# Nanobody variants against a DUF4136 domain-containing protein

Target, a DUF4136 domain-containing protein from Pseudomonadota: MLLAPAAVAHSPWGQYTVYRQKHLLILSSKTDPDSYPYSEVLVDAINREEPRAKARAARAKNIDRCYNLILTNQMQFMLLPRQTTNAMRENTGQFSDREALPIKTMYEFGNLVLSVRSDMEDNIVRVVTYSILEQLDKLPNASNPEEMLKIDSVHGESLTAIRKFLAEHRKS

Starting nanobody, numbered sequentially along the chain: EVQLVESGGGLVQPGRSLTLSCAASGFTVSDALMGWYRQAPGKQRELVAAIIRDATSYADSVKGRFTISRDNAKNSIYLQMNSLRPEDTALYYCAAYPRGGTADYWGQGTQVTVSS

Co-folded model of the target and the binder:
């Protein structure tokens, strides 16, 4: 039986940075006036809790470019309005003639939805979600964690992080 | 030593405007995440506006009515509050989260009361 090496437990960020990107990039669109400015606040909050994420905001020139970057796995995290995100995930509206994006919801901030590709490593999804939860007081319009449990599109590991957070903080 | 001093609160009628100021010392506001928070009696404190570098974000309840801004020369941030409503009545705080620091800094607050 082979055991994992006794090396210090592998950070999910180490594997992420070696195999995907040096930075956790959160993609938004220049044509949406709210998502990019919000993403700057969001990446700051993530980095305060998880500095190894080295999160940065990224911005594509328009919604179609955002769609293509996620579809081709050049980008994995996206912050866009709910209606646009739903249209991409469900291939409806302006995306009805295109492939549905393989994305799940990580968290919501008013009308803005942070989503991630379904094939993102589970540990990354959980750690990023938990980092957001620890910084809720610095995130305008952040959804109440209990309300997030009611949203069908939420990633399973995001739900795990939310349930853990609520169990640890329920006596507020 | 870090200090944040708010000013500009007061009693105003609905529909009018106020400008809140927050003068910072002990750090450079351009290097920090800065925010305006408010707390009404019996309610949780809420973040109403945030600024980091040149990016701003707002709570939905104030979007379009409030504007956060920064003056680097005066090491200050401001909150322009237009079209004030009774539900904006609260104690307003300036908060700072300097880059690379682990501590949060808060002012004493300035009261805004919107009443007819």
């Amino acid at each position: 039986m082979l055991l994992a090496p006794a090396a210090v437990a592998h950070s999910p960020w180490g594997q992420y940075t070696v195999y995907r990107q040096k930075h956790l990039l959160i993609l938004s669109s220049k044509t949406d006036p709210d998502s990019y400015p919000y993403s700057e606040v969001l990446v700051d909050a993530i980095n305060r809790e998880e500095p190894r994420a080295k999160a940065r905001a990224a911005r594509a020139k328009n919604i179609d470019r955002c769609y293509n970057l996620i579809l081709t796995n050049q980008m994995q995290f996206m912050l866009l309005p709910r209606q646009t995100t739903n249209a991409m995930r469900e291939n409806t509206g302006q995306f009805s003639d295109r492939e549905a994006l393989p994305i799940k919801t990580m968290y919501e901030f008013g009308n803005l939805v942070l989503s991630v590709r379904s094939d993102m490593e589970d540990n990354i999804v959980r750690v990023v979600t938990y980092s957001i939860l620890e910084q809720l007081d610095k995130l305008p319009n952040a959804s109440n964690p209990e309300e997030m449990l009611k949203i069908d599109s939420v990633h399973g590991e995001s739900l795990t992080a939310i349930r853990k957070f609520l169990a640890e903080h329920r006596k507020s | 030593e870090v200090q944040l001093v708010e000013s500009g609160g007061g009693l105003v009628q609905p529909g009018r405007s106020l400008t809140l100021s927050c003068a910072a010392s002990g750090f450079t506001v351009s290097d920090a995440l800065m925010g305006w928070y408010r707390q009404a009696p019996g309610k949780q404190r809420e973040l109403v506006a945030a600024i980091i570098r040149d990016a701003t974000s707002y709570a939905d309840s104030v979007k379009g009515r409030f504007t956060i801004s920064r003056d680097n020369a005066k090491n200050s941030i401001y909150l322009q509050m237009n079209s004030l409503r009774p539900e904006d009545t609260a104690l307003y705080y300036c908060a700072a989260y300097p880059r690379g620091g682990t501590a949060d800094y808060w002012g004493q607050g300035t009261q805004v009361t919107v009443s007819s």

All structures and outcomes here are computed predictions, and none has been tested by experiment.

## CDR2 and CDR3

The first mutant makes the replacements I52N, Y97E and D104Q in the starting nanobody, our initial template. Binder Ile52 rests against target Glu40, Val41 and Asp44, binder Tyr97 against target Arg48 and Lys138, and binder Asp104 forms a salt bridge with that lysine. With all three replacements present, the binder's hold is predicted to loosen greatly. No reliable pose emerges, possibly because packing and charge pairing are lost together.

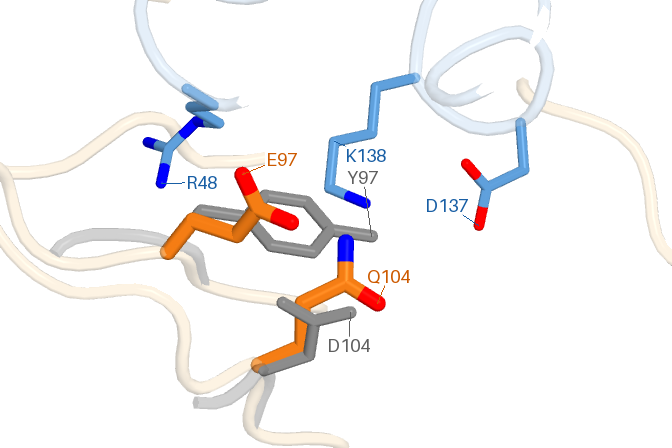
Y97E and D104Q overlaid on the template pose near target Arg48 and Lys138, with old side chains gray, new ones orange and target residues blue. Each close-up shows one of several predicted models, with close polar atoms joined by dashes; a bond that most other predictions lack is treated as absent in the text.

The next mutant combines A55Y, Y97Q and P98Y. Binder Ala55 lies against target Pro37 and Glu40, while binder Tyr97 leans on target Arg48 and binder Pro98 grazes it. Against the template, predicted binding is far worse. The binder cannot be placed with confidence; two bulky tyrosines may crowd the interface, or the ring at 97 may be missed.

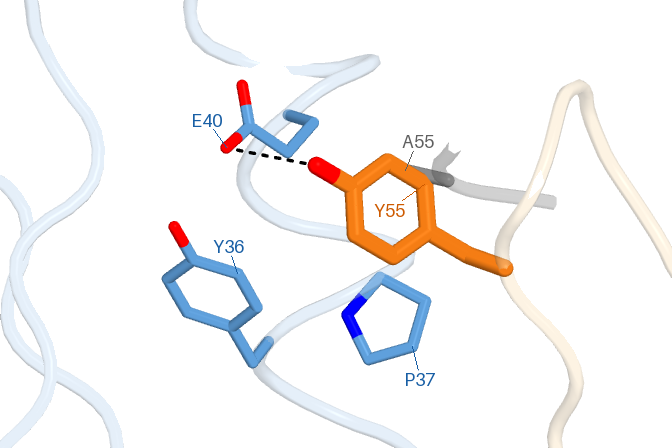
A55Y beside target Tyr36, Pro37 and Glu40.

A50Y, A55T and Y97N revisit two of those sites and add binder Ala50, which brushes target Val41 and Pro140. The modelled complex is much weaker than the template's. Its geometry is uncertain, and no single replacement can be blamed.

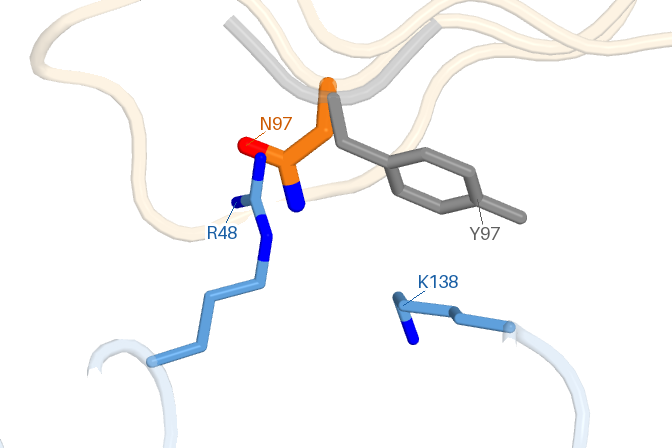
Y97N overlaid on the template pose near target Arg48 and Lys138.

I52R, T56M and D104R replace the binder's isoleucine on the target helix, a threonine skimming target Pro37, and the aspartate paired with target Lys138. The bottom line is much poorer predicted binding. There is no dependable pose, though an arginine at 104 would plausibly repel the lysine.

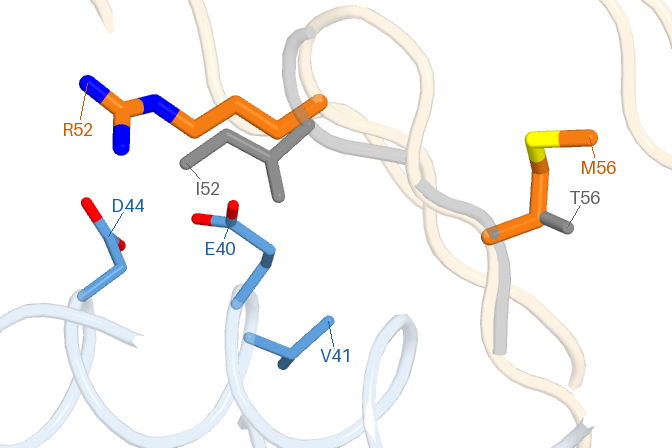
I52R and T56M overlaid on the template pose near target Glu40, Val41 and Asp44.

## CDR1 and CDR2 along the target helix

L33K, S57A and D104E come together. Binder Leu33 and Asp104 both contact target Lys138, and binder Ser57 sits loosely among target Pro37, Tyr38, Val41 and Pro140. The binder bearing these replacements is predicted to engage less tightly than the template.

Binder Lys33 forms a salt bridge with target Asp44 and a hydrogen bond to the backbone of target Lys138. Binder Ala57 settles against target Tyr38 and Pro140, and binder Glu104 keeps the existing salt bridge. These contacts look favorable and do not explain the loss.

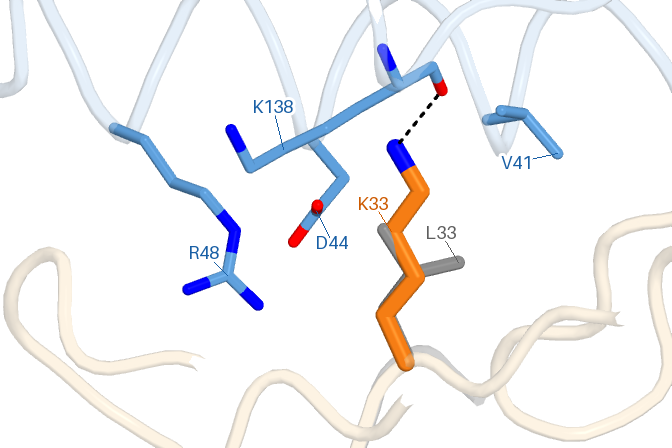
L33K among target Val41, Asp44, Arg48 and Lys138.

I52H alone changes the side chain lying across target Glu40, Val41 and Asp44. With histidine there, the hold is expected to loosen sharply. No clear pose is found, suggesting that a polar ring fits against the target valine less well than a branched hydrocarbon does.

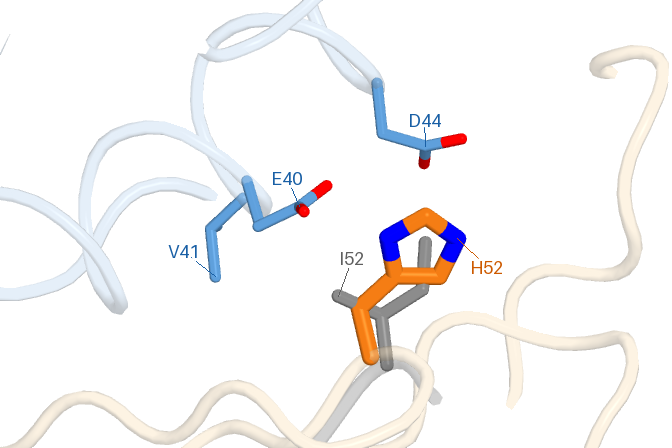
I52H beside target Glu40, Val41 and Asp44.

L33K and S57A return, now with Y97R, which replaces the ring contacting target Arg48 and Lys138. Relative to the template, the computed result is far worse. The pose is unresolved, but a positive charge beside two basic target residues is a likely liability.

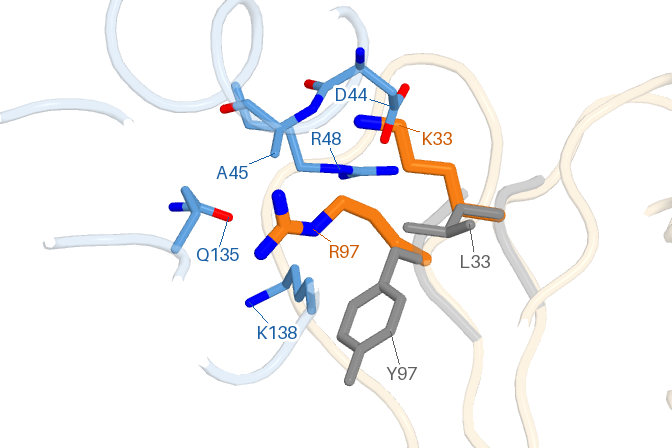
Y97R and L33K overlaid on the template pose near target Asp44, Arg48 and Lys138.

S57E puts an acid in place of the serine that lightly touches target Pro37, Tyr38, Val41 and Pro140. This complex is predicted to be far weaker than the template's. It has no trustworthy pose, perhaps because a long, charged side chain is hard to bury in such a nonpolar spot.

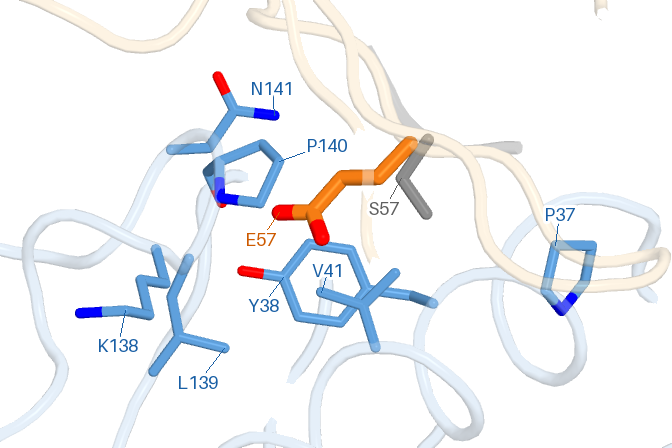
S57E overlaid on the template pose near target Pro37, Tyr38, Val41 and Pro140.

S57A, on its own, removes the hydroxyl from that same serine. The net prediction is greatly improved binding, and this mutant becomes the template. Binder Ala57 nestles against target Tyr38 and Pro140, where a methyl group probably fits without the cost of stripping water from a hydroxyl. By implication, L33K and D104E together outweigh this benefit in the earlier mutant.

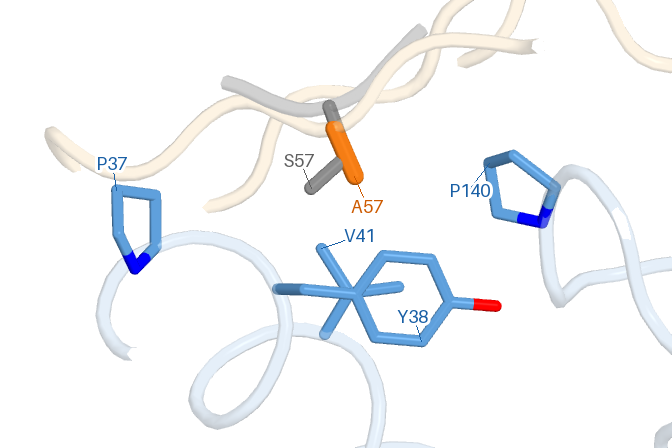
S57A among target Pro37, Tyr38, Val41 and Pro140.

A50G, R53H and P98D alter the alanine near target Pro140, the arginine paired with target Glu40, and the proline beside target Arg48. This binder is predicted to engage far less tightly than the template. No settled pose emerges; the loss of the salt bridge or more flexible loops could contribute.

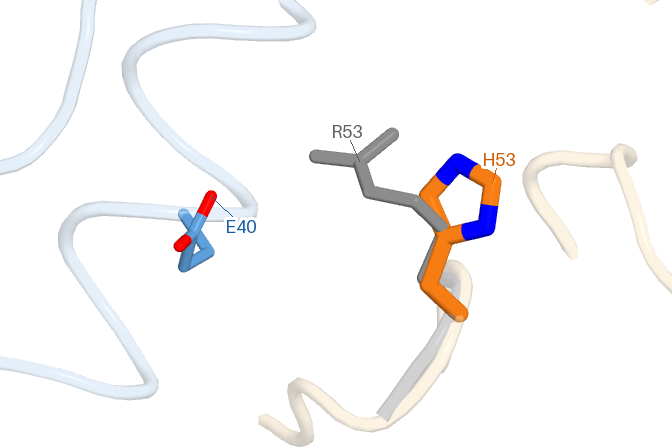
R53H overlaid on the template pose near target Glu40.

L33S shortens the CDR1 side chain that leans on target Lys138. Provided the serine is present, the hold is predicted to tighten, so L33S joins S57A in the template. Binder Ser33 hydrogen-bonds to target Asp44, although binder Tyr97 loses a backbone hydrogen bond with target Arg48. A small hydroxyl probably suits these charged surroundings better than leucine.

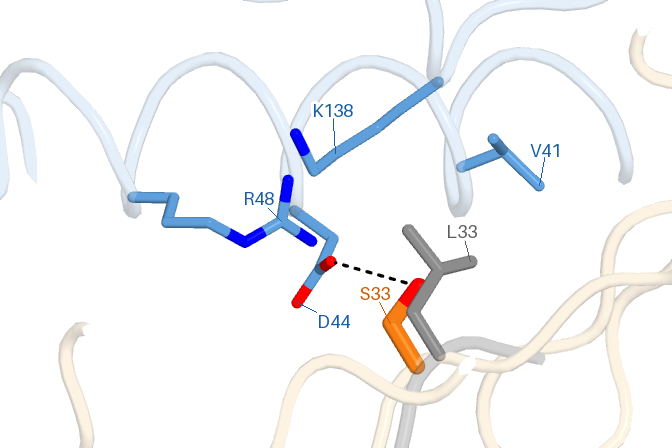
L33S among target Val41, Asp44, Arg48 and Lys138.

## Around target Arg48 and Lys138, and the CDR2 edge

D104P replaces the CDR3 aspartate that pairs with target Lys138. Compared with the template, predicted binding is far worse. The binder has no reliable placement. Proline both removes the charge and restricts the backbone, and either could be responsible.

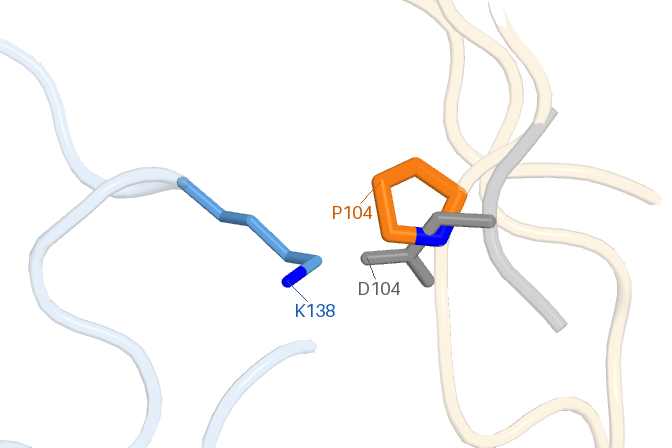
D104P overlaid on the template pose near target Lys138.

T56W enlarges a CDR2 residue that only skims target Pro37 and Tyr38. The modelled complex is weaker than the template's. The tryptophan also reaches target Val41, but all its contacts remain glancing, so it seems to add bulk without useful packing.

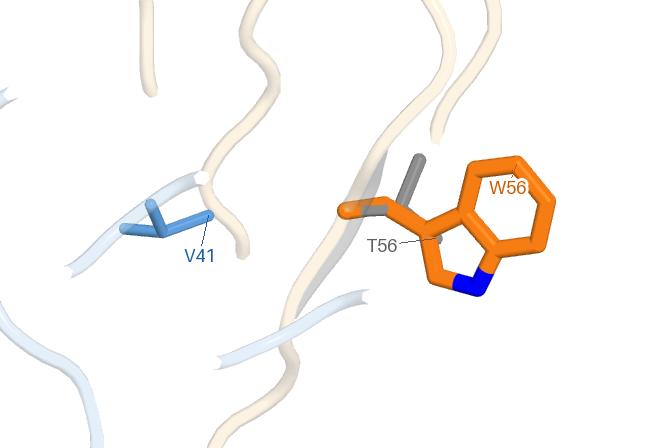
T56W near target Val41.

S33K, R99L and D104E change the serine bonded to target Asp44, an arginine with no lasting target contact, and the partner of target Lys138. The upshot is poorer predicted binding.

Binder Lys33 pairs with target Asp44 but comes close to the like charge of target Arg48, and binder Leu99 and Glu104 make only faint contacts. Binder Tyr97 and Gly101 gain backbone hydrogen bonds with that arginine, while binder Ala50 and Ala57 lose their packing against target Pro140. Repulsion, looser packing and the missing salt bridge at 104 may outweigh the gains.

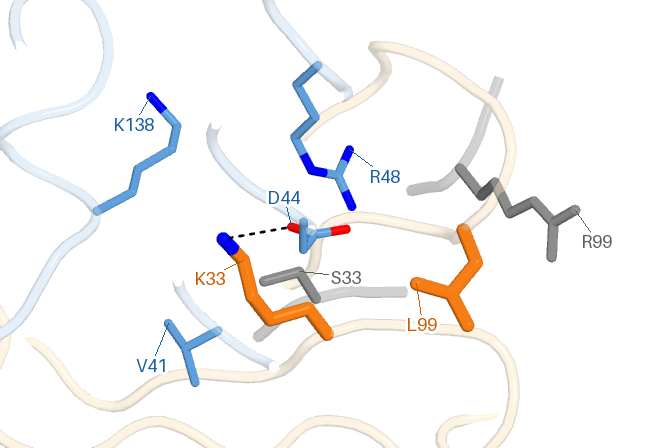
S33K and R99L near target Val41, Asp44, Arg48 and Lys138.

I52V, A55S and Y97W alter two CDR2 residues that cover the target helix from Pro37 to Asp44, along with the ring against target Arg48 and Lys138. The binder bearing them is predicted to engage more tightly than the template, and all three are carried forward.

Binder Trp97 keeps the tyrosine's packing and adds a hydrogen bond to target Asp44, while the backbones of binder Pro98, Gly101 and Thr102 gain hydrogen bonds to target Arg48. Binder Val52 still touches target Val41 and Asp44, and binder Ser55 retains target Pro37 and Glu40. Binder Arg53 loses its salt bridge to target Glu40, and binder Ala50 its packing against target Pro140. A better-seated CDR3 may explain the gain, but no replacement can be credited alone.

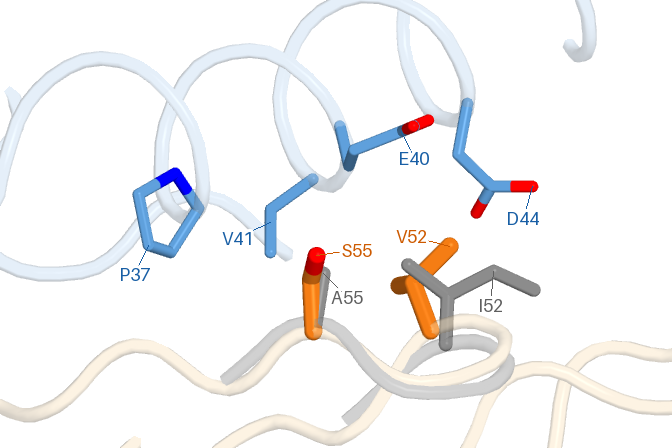
I52V and A55S beside target Pro37, Glu40, Val41 and Asp44.

S33N, A57L and A103D replace the serine bonded to target Asp44, the alanine against target Tyr38 and Pro140, and an alanine whose backbone bonds to target Arg48. With these present, the hold is expected to loosen greatly.

Binder Asn33 and Asp103 make no persistent contact, while binder Leu57 keeps the alanine's partners. Binder Arg53 regains its salt bridge, but binder Leu47, Ser55 and Trp97 lose interactions with target Leu139, Glu40 and Asp44, respectively. The larger leucine may wedge the surfaces apart, though its share of the loss is unknown.

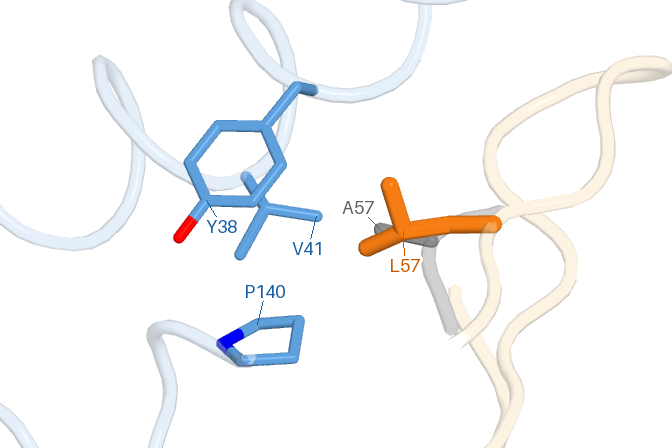
A57L among target Tyr38, Val41 and Pro140.

W97D swaps in an acid for the ring that bonds to target Asp44 and lies against target Arg48 and Lys138. Set against the template, the prediction is far worse. Binder Asp97 forms a salt bridge with target Arg48, yet binder Gly101, Thr102 and Ala103 lose their backbone bonds to it. The ring probably supports the loop in a way that a charge pair cannot.

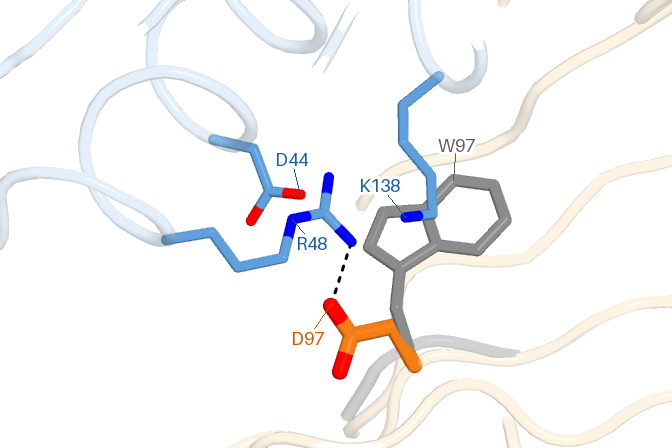
W97D beside target Asp44, Arg48 and Lys138.

## The whole interface

The best design carries L33S, I52V, A55S, S57A and Y97W, has a confidently modelled interface, and is predicted to bind far better than the start: EVQLVESGGGLVQPGRSLTLSCAASGFTVSDASMGWYRQAPGKQRELVAAIVRDSTAYADSVKGRFTISRDNAKNSIYLQMNSLRPEDTALYYCAAWPRGGTADYWGQGTQVTVSS

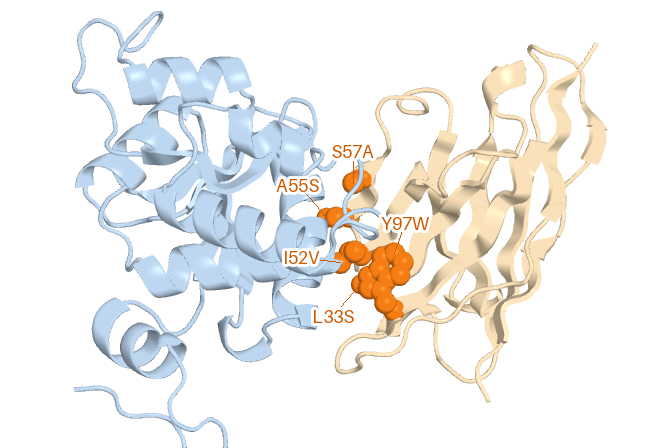
The final complex, with the target pale blue, the binder pale orange and side chains that differ from the start as orange spheres.

The predictions favor compact binder side chains along the target helix. Alanine at 57, against target Tyr38 and Pro140, and serine at 33, bonded to target Asp44, each help as single replacements. A branched hydrocarbon at 52 and a small residue at 55 also appear to fit. In CDR3, they favor an aromatic ring at 97, tryptophan in the best design, and a backbone that can hydrogen-bond to target Arg48. Aspartate at 104 pairs with target Arg48 and Lys138, despite lying near target Asp137.

Binder Tyr37, Leu47, Tyr58 and Asp60 contact the target loop from Asp137 to Asn141, and binder Lys63 pairs with target Asp34. None of these is varied, so their importance is untested.

Single replacements argue against histidine at 52, tryptophan at 56, glutamate at 57, aspartate at 97 and proline at 104. Lysine at 33, leucine at 57 and glutamate at 104 look unfavorable too, but are seen only in combinations. In these predictions, a new salt bridge does not make up for lost packing and backbone hydrogen bonds.